# Substitutions in a minibinder for acyl-homoserine-lactone synthase

Target, acyl-homoserine-lactone synthase: MDYLSGRYDELTTLKRQRLAQYRYQVFVERLGWQLSTPDDFEFDQFDHIGTHYIVAEEDGGNIKGCARLLPTTQPYLLSEVFTSLLGDKPAPCADDIWELSRFTSLDLDAEGGKNEQVMSDENTVGLFMATLEYARTCGVSHLVSVSPIAIGRLLKRGGIDYKWLAPPQVLDNRTLGACYITVQ

Starting binder: MSVAEIVEKGRRAIAAENYDGIWDWYPIAIFTLHFDKTITEEEKEQLREIIREMRKALVANARRQQ

Structure prediction before any mutation:
């Protein structure tokens, strides 16, 4: 497993295309997310020039996972779409705090029952550790993420320091929170 | 960067089949549409149109490579 990381403008156009297609296949087709993205590509308003990516690849560029990082000094998902998860608290906005979103290690070529993504999977842990390492090289001290509450147990089992910025809430039949993750 | 410049660059890239250029201008157009507080409703509509055209070109090119 190779990990490619960098800004939008540091990815080749072929990698951008494959990443957008992989995200569509995972989040729209496999996971059934109701996203406003027609046909084949899943990129949104948070995929811009200042966005960073981690891409897990095999066998000459076959994508096996991805993660997206956004500096909190630019518009990001928690502050623009999920503000209710902060309660009365201001959204983080600091050079050393970035947002993690679009995290998946779903192997689209695997036959049989990967019915859900779990942090104890070696590929999922590997992608998460590569994401933390990249964030560290960029001077990031913490990640914030809109996450299901089940992620907290997985982070704790992995020895990752984290907290919820406010009590998690039920949104659209999921219990979500603003997860605040220490980068070490 | 003005909306008129973004639209012109997008159209030129589409006409030239310059997919690297389309991938460069696409996120600029989307960011401007969603986050630029100074643009008019007419300019927003121009951006929505060029975004749709750029996306159509990118999708068509990706399908040809399949």
């Amino acid at each position: 497993m190779d990990y490619l990381s960098g800004r939008y403008d540091e990815l080749t156009t072929l990698k951008r295309q494959r990443l957008a297609q992989y995200r569509y296949q995972v989040f729209v087709e496999r996971l059934g997310w109701q996203l406003s993205t027609p046909d084949d590509f899943e990129f949104d308003q948070f995929d811009h020039i200042g966005t960073h990516y981690i891409v897990a690849e095999e066998d000459g560029g076959n994508i096996k996972g991805c993660a997206r990082l956004l500096p909190t000094t630019q518009p990001y998902l928690l502050s623009e779409v999920f503000t209710s998860l902060l309660g009365d608290k201001p959204a983080p906005c600091a050079d050393d705090i970035w947002e993690l979103s679009r995290f998946t290690s779903l192997d689209l070529d695997a036959e049989g029952g990967k019915n859900e993504q779990v942090m104890s999977d070696e590929n999922t842990v590997g992608l998460f550790m590569a994401t933390l390492e990249y964030a560290r090289t960029c001077g990031v001290s913490h990640l914030v993420s809109v996450s299901p509450i089940a992620i907290g147990r997985l982070l704790k089992r992995g020895g990752i320091d984290y907290k919820w910025l406010a009590p998690p809430q039920v949104l659209d039949n999921r219990t979500l929170g603003a997860c605040y993750i220490t980068v070490q | 960067m003005s909306v008129a410049e973004i639209v012109e660059k997008g159209r030129r890239a589409i006409a030239a089949e310059n997919y690297d250029g389309i991938w460069d201008w696409y996120p600029i157009a989307i960011f401007t549409l969603h986050f630029d507080k100074t643009i008019t409703e007419e300019e927003k509509e121009q951006l929505r149109e060029i975004i749709r055209e750029m996306r159509k070109a990118l999708v068509a090119n990706a399908r040809r490579q399949q």

All structures and binding changes here are computed predictions, and none is confirmed by experiment.

## Trial 1

Should I expect W23→Q/R55→T/L58→I in the binder to leave binding intact, or change it?

Result: Change it, for the worse, by prediction. Large side chains are replaced in helix 2 (W23) and helix 3 (R55, L58), but neither version docks reliably, so contacts cannot explain the loss. The starting binder remains the working design.

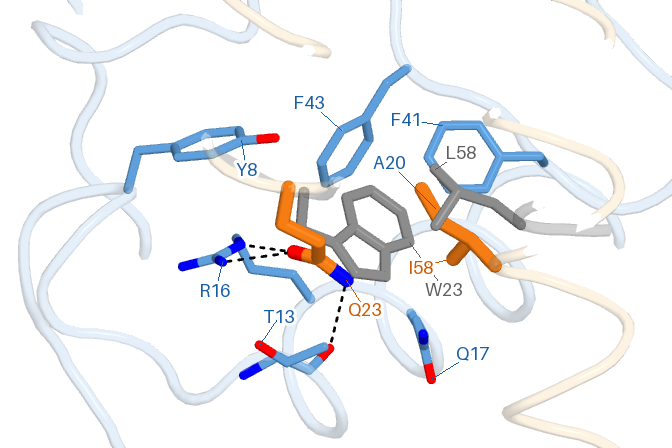
W23→Q and L58→I, with old side chains gray, new ones orange, and target residues including R16, F41 and F43 blue. The close-ups each come from a single predicted structure, whose polar contacts are dashed; the text goes by what most predictions agree on, which may be fewer bonds.

## Trial 2

Is I30→V/F35→Y/A62→F an upgrade?

Result: No, more of a predicted sidegrade. Trimming I30 and adding a hydroxyl to F35 in helix 2, while enlarging A62 in helix 3, leaves the binder's placement uncertain. None is kept.

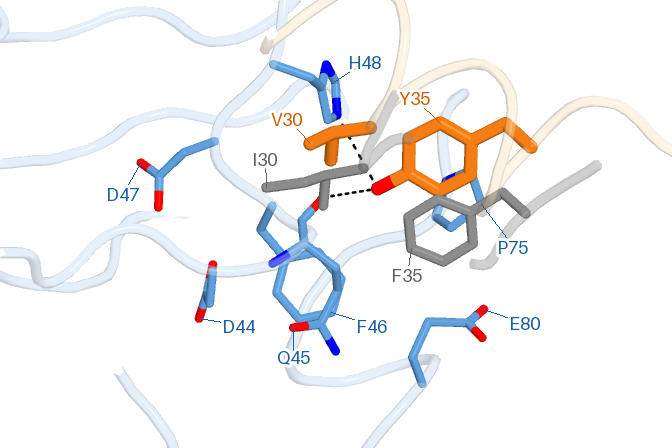
F35→Y and I30→V with target Q45, F46, P75 and E80.

## Trial 3

Does D20→Y/P27→S/Q65→V do anything to binding at all?

Result: Yes, it weakens predicted binding. Helix 2 loses a charge and a proline, and helix 3 an amide. No dependable contacts are available to explain the drop, and the set is discarded.

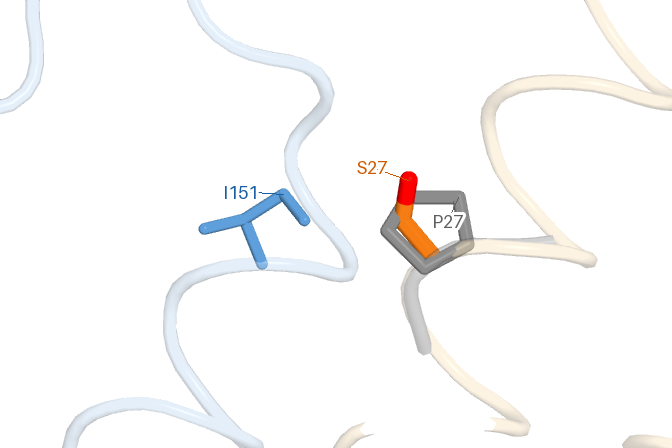
P27→S with target I151, the old binder laid onto the new pose.

## Trial 4

Will the target be bound less tightly after H34→Q/F35→E/R55→I?

Result: Yes, less tightly, as modelled. Two rings leave helix 2 and a positive charge leaves helix 3. With docking still unresolved, the cause is unclear, and the working design stands.

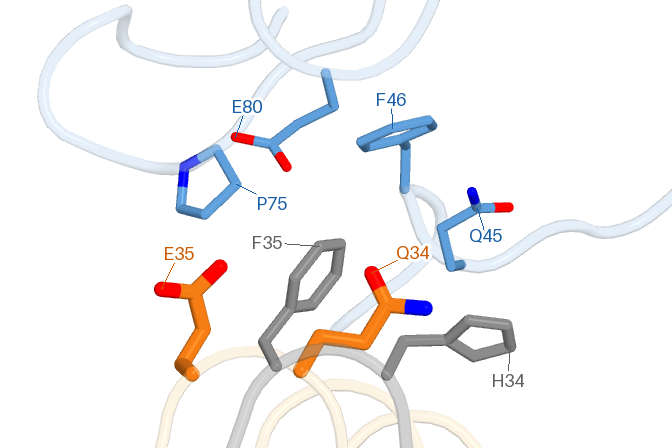
F35→E and H34→Q with target Q45, F46, P75 and E80.

## Trial 5

If the binder carried D20→Q, would its binding get stronger?

Result: Yes, it is predicted to get stronger. The binder now settles into a definite position, with Q20 in helix 2 grazing target T13 and R16. Such light contact does not explain why a longer, neutral side chain helps. Q20 joins the working design.

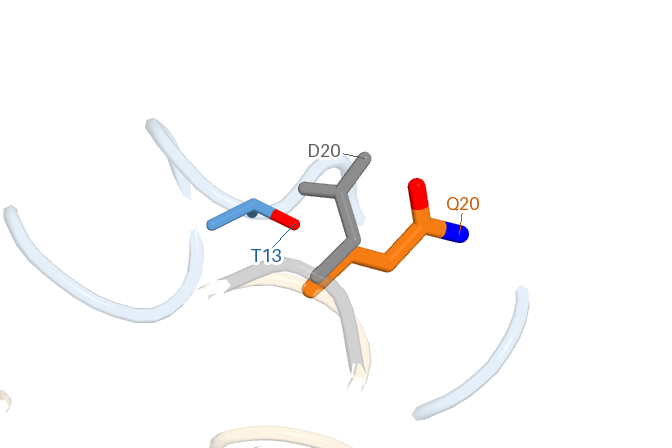
D20→Q with target T13.

## Trial 6

Does binding survive V59→Q intact?

Result: No, predicted binding weakens sharply. Binder V59 in helix 3 rests against target D39 and F41, and with glutamine the docking becomes uncertain. This working design may depend on that compact nonpolar contact, and it keeps valine.

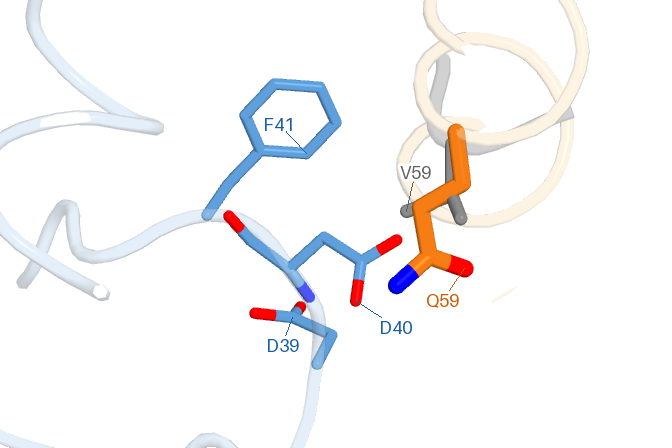
V59→Q with target D39, D40 and F41.

## Trial 7

Should I expect D24→Q to leave binding intact, or change it?

Result: Change it, much for the worse, by prediction. Binder D24 in helix 2 forms a salt bridge with target R16, while the variant has no reliable placement. Glutamine cannot supply the negative charge, which probably accounts for the loss. D24 stays.

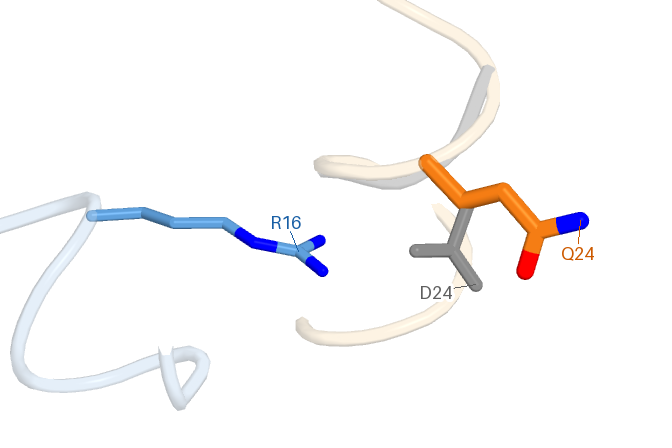
D24→Q with target R16, the variant laid onto the earlier design's pose.

## Trial 8

Is F35→Y an upgrade?

Result: No, a large predicted downgrade. Binder F35 nestles among target Q45, F46, P75 and E80, and tyrosine leaves the complex ill defined. Its hydroxyl may crowd this site or be costly to bury, and it is not adopted.

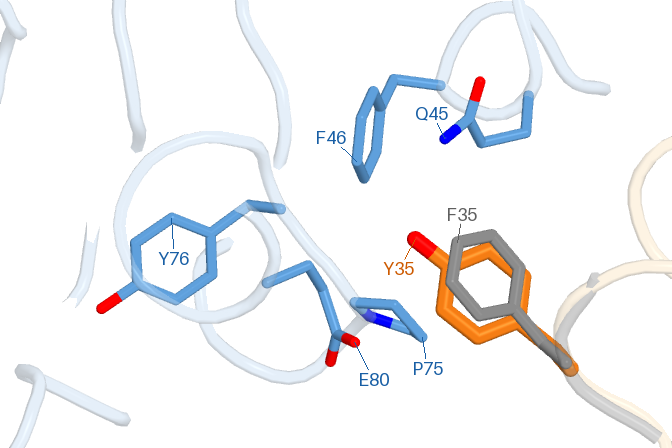
F35→Y laid onto the earlier design's pose, with target Q45, F46, P75, Y76 and E80.

## Trial 9

Does F31→S/F35→S/Q65→Y do anything to binding at all?

Result: Yes, it greatly weakens computed binding. In the working design, F31 in helix 2 lies against target H48 and P75, F35 fills the neighboring site, and Q65 hydrogen-bonds to target Q17. The variant docks unconvincingly and is dropped. Losing two rings is a plausible cause, though no substitution is isolated.

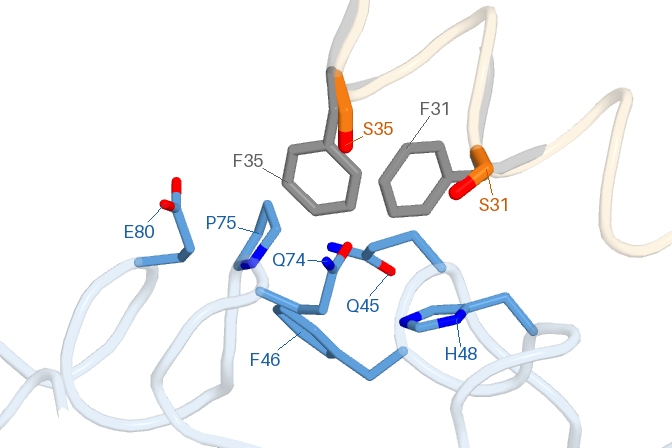
F35→S and F31→S laid onto the earlier design's pose, with target F46, H48 and P75.

## Trial 10

Will the target be bound less tightly after F35→H?

Result: Yes, less tightly, as modelled, and the binder's position becomes doubtful. Histidine keeps a ring but is smaller and more polar, so it likely suits target F46 and P75 less well. Phenylalanine is retained.

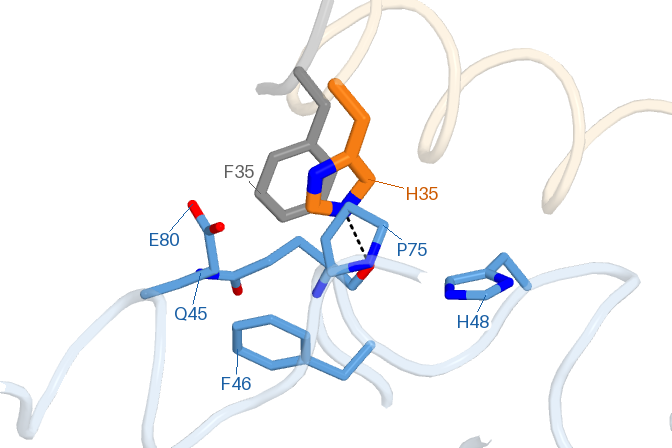
F35→H with target Q45, F46, H48, P75 and E80.

## Trial 11

If the binder carried A62→W, would its binding get stronger?

Result: No, it is expected to weaken instead. Binder A62 tucks against target Q17 and F41, whereas the variant finds no clear fit. There may be too little room for tryptophan, and alanine stays.

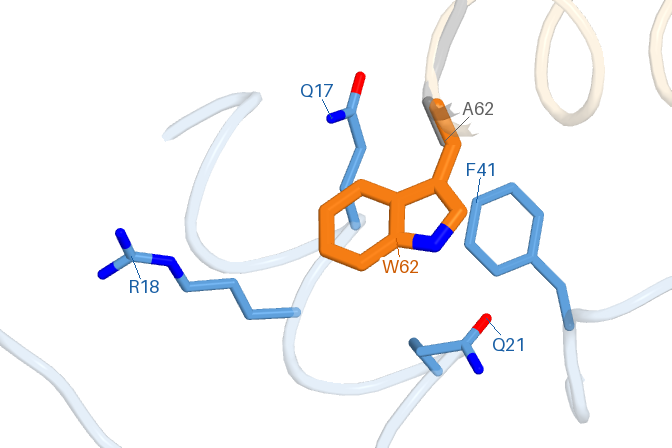
A62→W with target Q17, R18, Q21 and F41.

## Trial 12

Does binding survive D24→N/I30→V/F31→M intact?

Result: No, predicted binding falls steeply. The set removes the charge paired with target R16, shortens the side chain on target Q45, and replaces the ring on target H48 and P75. Any of these could contribute, and the new contacts are uncertain. None is carried forward.

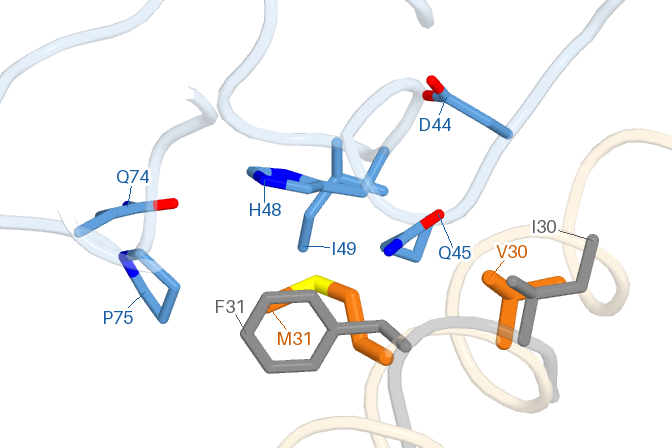
F31→M and I30→V with target Q45, H48 and P75.

## Trial 13

Should I expect F31→D/R63→K/Q66→H to leave binding intact, or change it?

Result: Change it, much for the worse, by prediction. Binder R63 in helix 3 forms a salt bridge with target D40, and the terminal Q66 brushes target Q21. Lysine may alter that bridge, while aspartate puts a charge where binder F31 supplies aromatic packing. The variant cannot be placed reliably and is set aside.

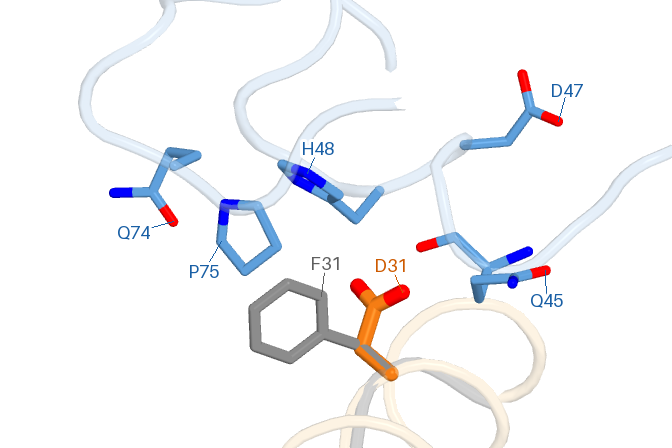
F31→D laid onto the earlier design's pose, with target D47, H48 and P75.

## Trial 14

Is K56→R an upgrade?

Result: No, a predicted sidegrade. Both side chains are positive, and neither keeps a lasting contact with the target from this spot in helix 3, which fits the unchanged outcome. The working design keeps K56.

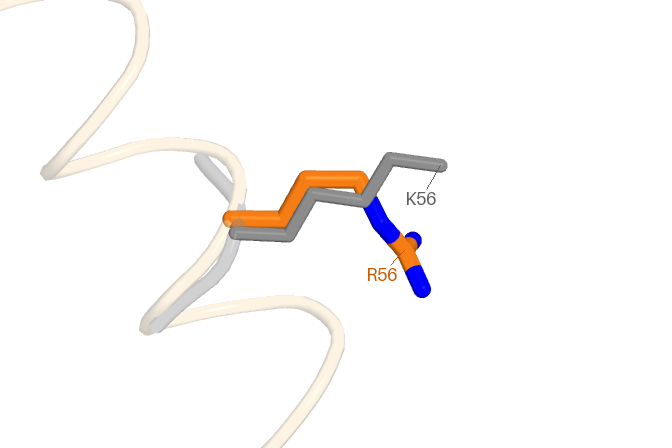
K56→R, with no target residue close enough to draw.

## Trial 15

Does I30→L do anything to binding at all?

Result: Not really, it is computed to be neutral. Binder I30 presses against target Q45, while leucine only skims target F43, D44 and Q45. The position seems to tolerate a similar nonpolar shape, but leucine is not adopted.

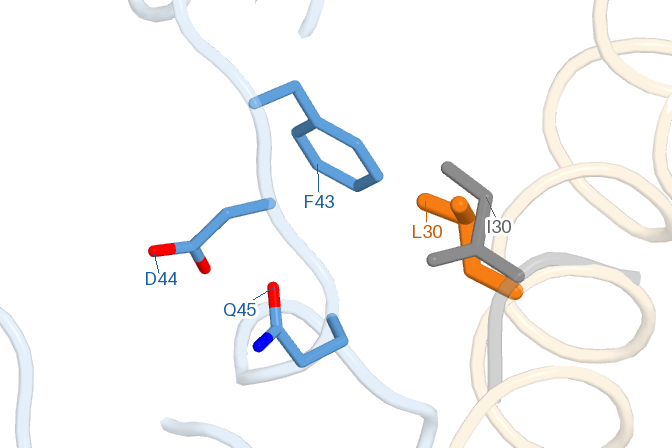
I30→L with target F43, D44 and Q45.

## Trial 16

Will the target be bound less tightly after A62→Q?

Result: Yes, far less tightly, as modelled. Alanine's fit against target Q17 and F41 gives way to uncertain docking. Both glutamine and tryptophan lose here, suggesting that a small side chain suits the site, although size alone does not explain why glutamine fares worse. Binder A62 stays.

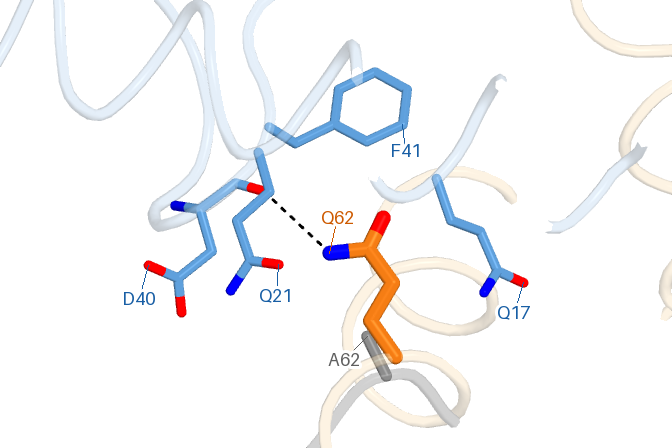
A62→Q with target Q17, Q21, D40 and F41.

## Trial 17

If the binder carried Y26→V/F31→Y/V59→Q, would its binding get stronger?

Result: Yes, it is predicted to get much stronger. In helix 2, binder Y26 has no consistent partner, whereas V26 meets target F43. Binder Y31 keeps a ring against target H48 and adds a hydrogen bond to target Q74, presumably through its hydroxyl. Binder Q59 still touches target D39 but loses target F41.

Elsewhere, binder R55 gains a hydrogen bond to target T37 and packing against target F43, while binder A62 parts from target Q17. V59→Q alone is strongly unfavorable in trial 6, so its companions may outweigh its cost or change its surroundings. No single substitution can take the credit, and all three enter the working design.

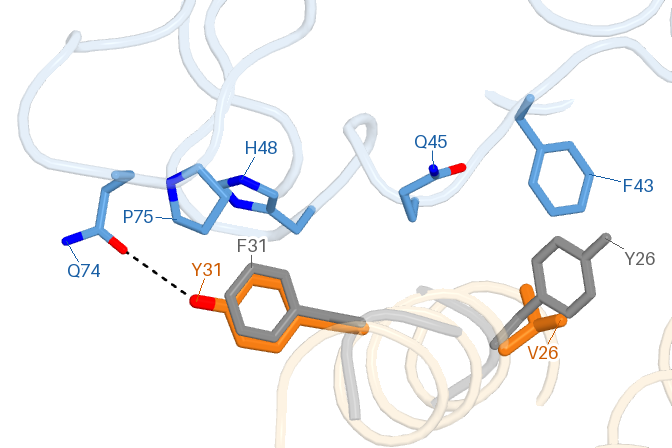
F31→Y and Y26→V with target F43, H48, Q74 and P75.

## Trial 18

Does binding survive Q20→E intact?

Result: Yes, and predicted binding improves. Both side chains only graze target T13, and binder R55 loses its hydrogen bond to target T37, so the contacts do not explain the gain. Charge alone cannot either, since aspartate fares worse than glutamine here; length may also matter. E20 is kept.

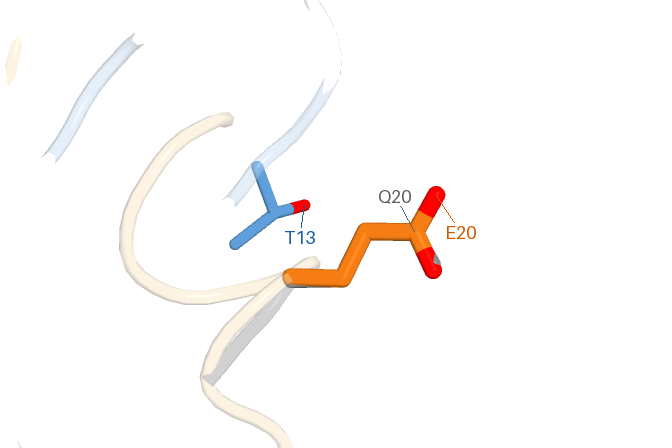
Q20→E with target T13.

## What this target wants from a binder

The best design carries D20→E/Y26→V/F31→Y/V59→Q and is predicted to bind far better than the start, through a confidently modelled interface.

Final binder: MSVAEIVEKGRRAIAAENYEGIWDWVPIAIYTLHFDKTITEEEKEQLREIIREMRKALQANARRQQ

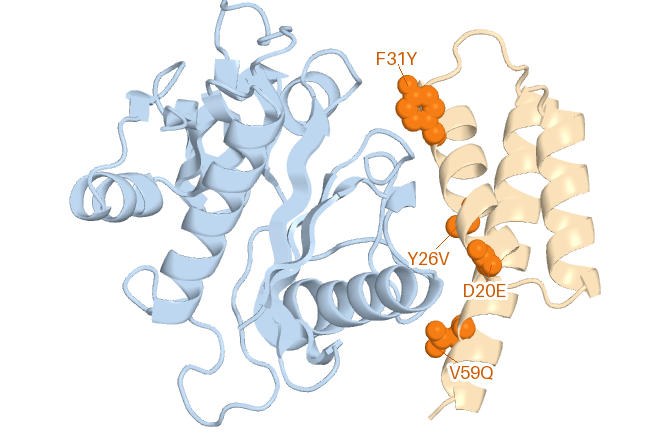
The final complex, with the target pale blue, the binder pale orange, and side chains that differ from the start as orange spheres.

In binder helix 2, the predictions favor aromatic and nonpolar packing. W23 lies against target T13, R16, Q17, F41 and F43, with a backbone hydrogen bond to target Y8. Binder V26, P27, I30 and H34 together cover target Y8, F43 and Q45. Binder Y31 combines packing on target H48 and P75 with a hydrogen bond to target Q74, while position 35 prefers phenylalanine to tyrosine or histidine.

They also favor matched charges: binder D24 with target R16, binder R55 with target D39, and binder R63 with target D40. The binder amides Q59 and Q65 hydrogen-bond to target D40 and Q17, respectively, and binder L58 and A62 rest on target F41. Glutamate does best of the residues tried at position 20.

The predictions argue against neutralizing binder D24, making F35 more polar, or enlarging A62. Glutamine at 59 is supported only in the company of V26 and Y31.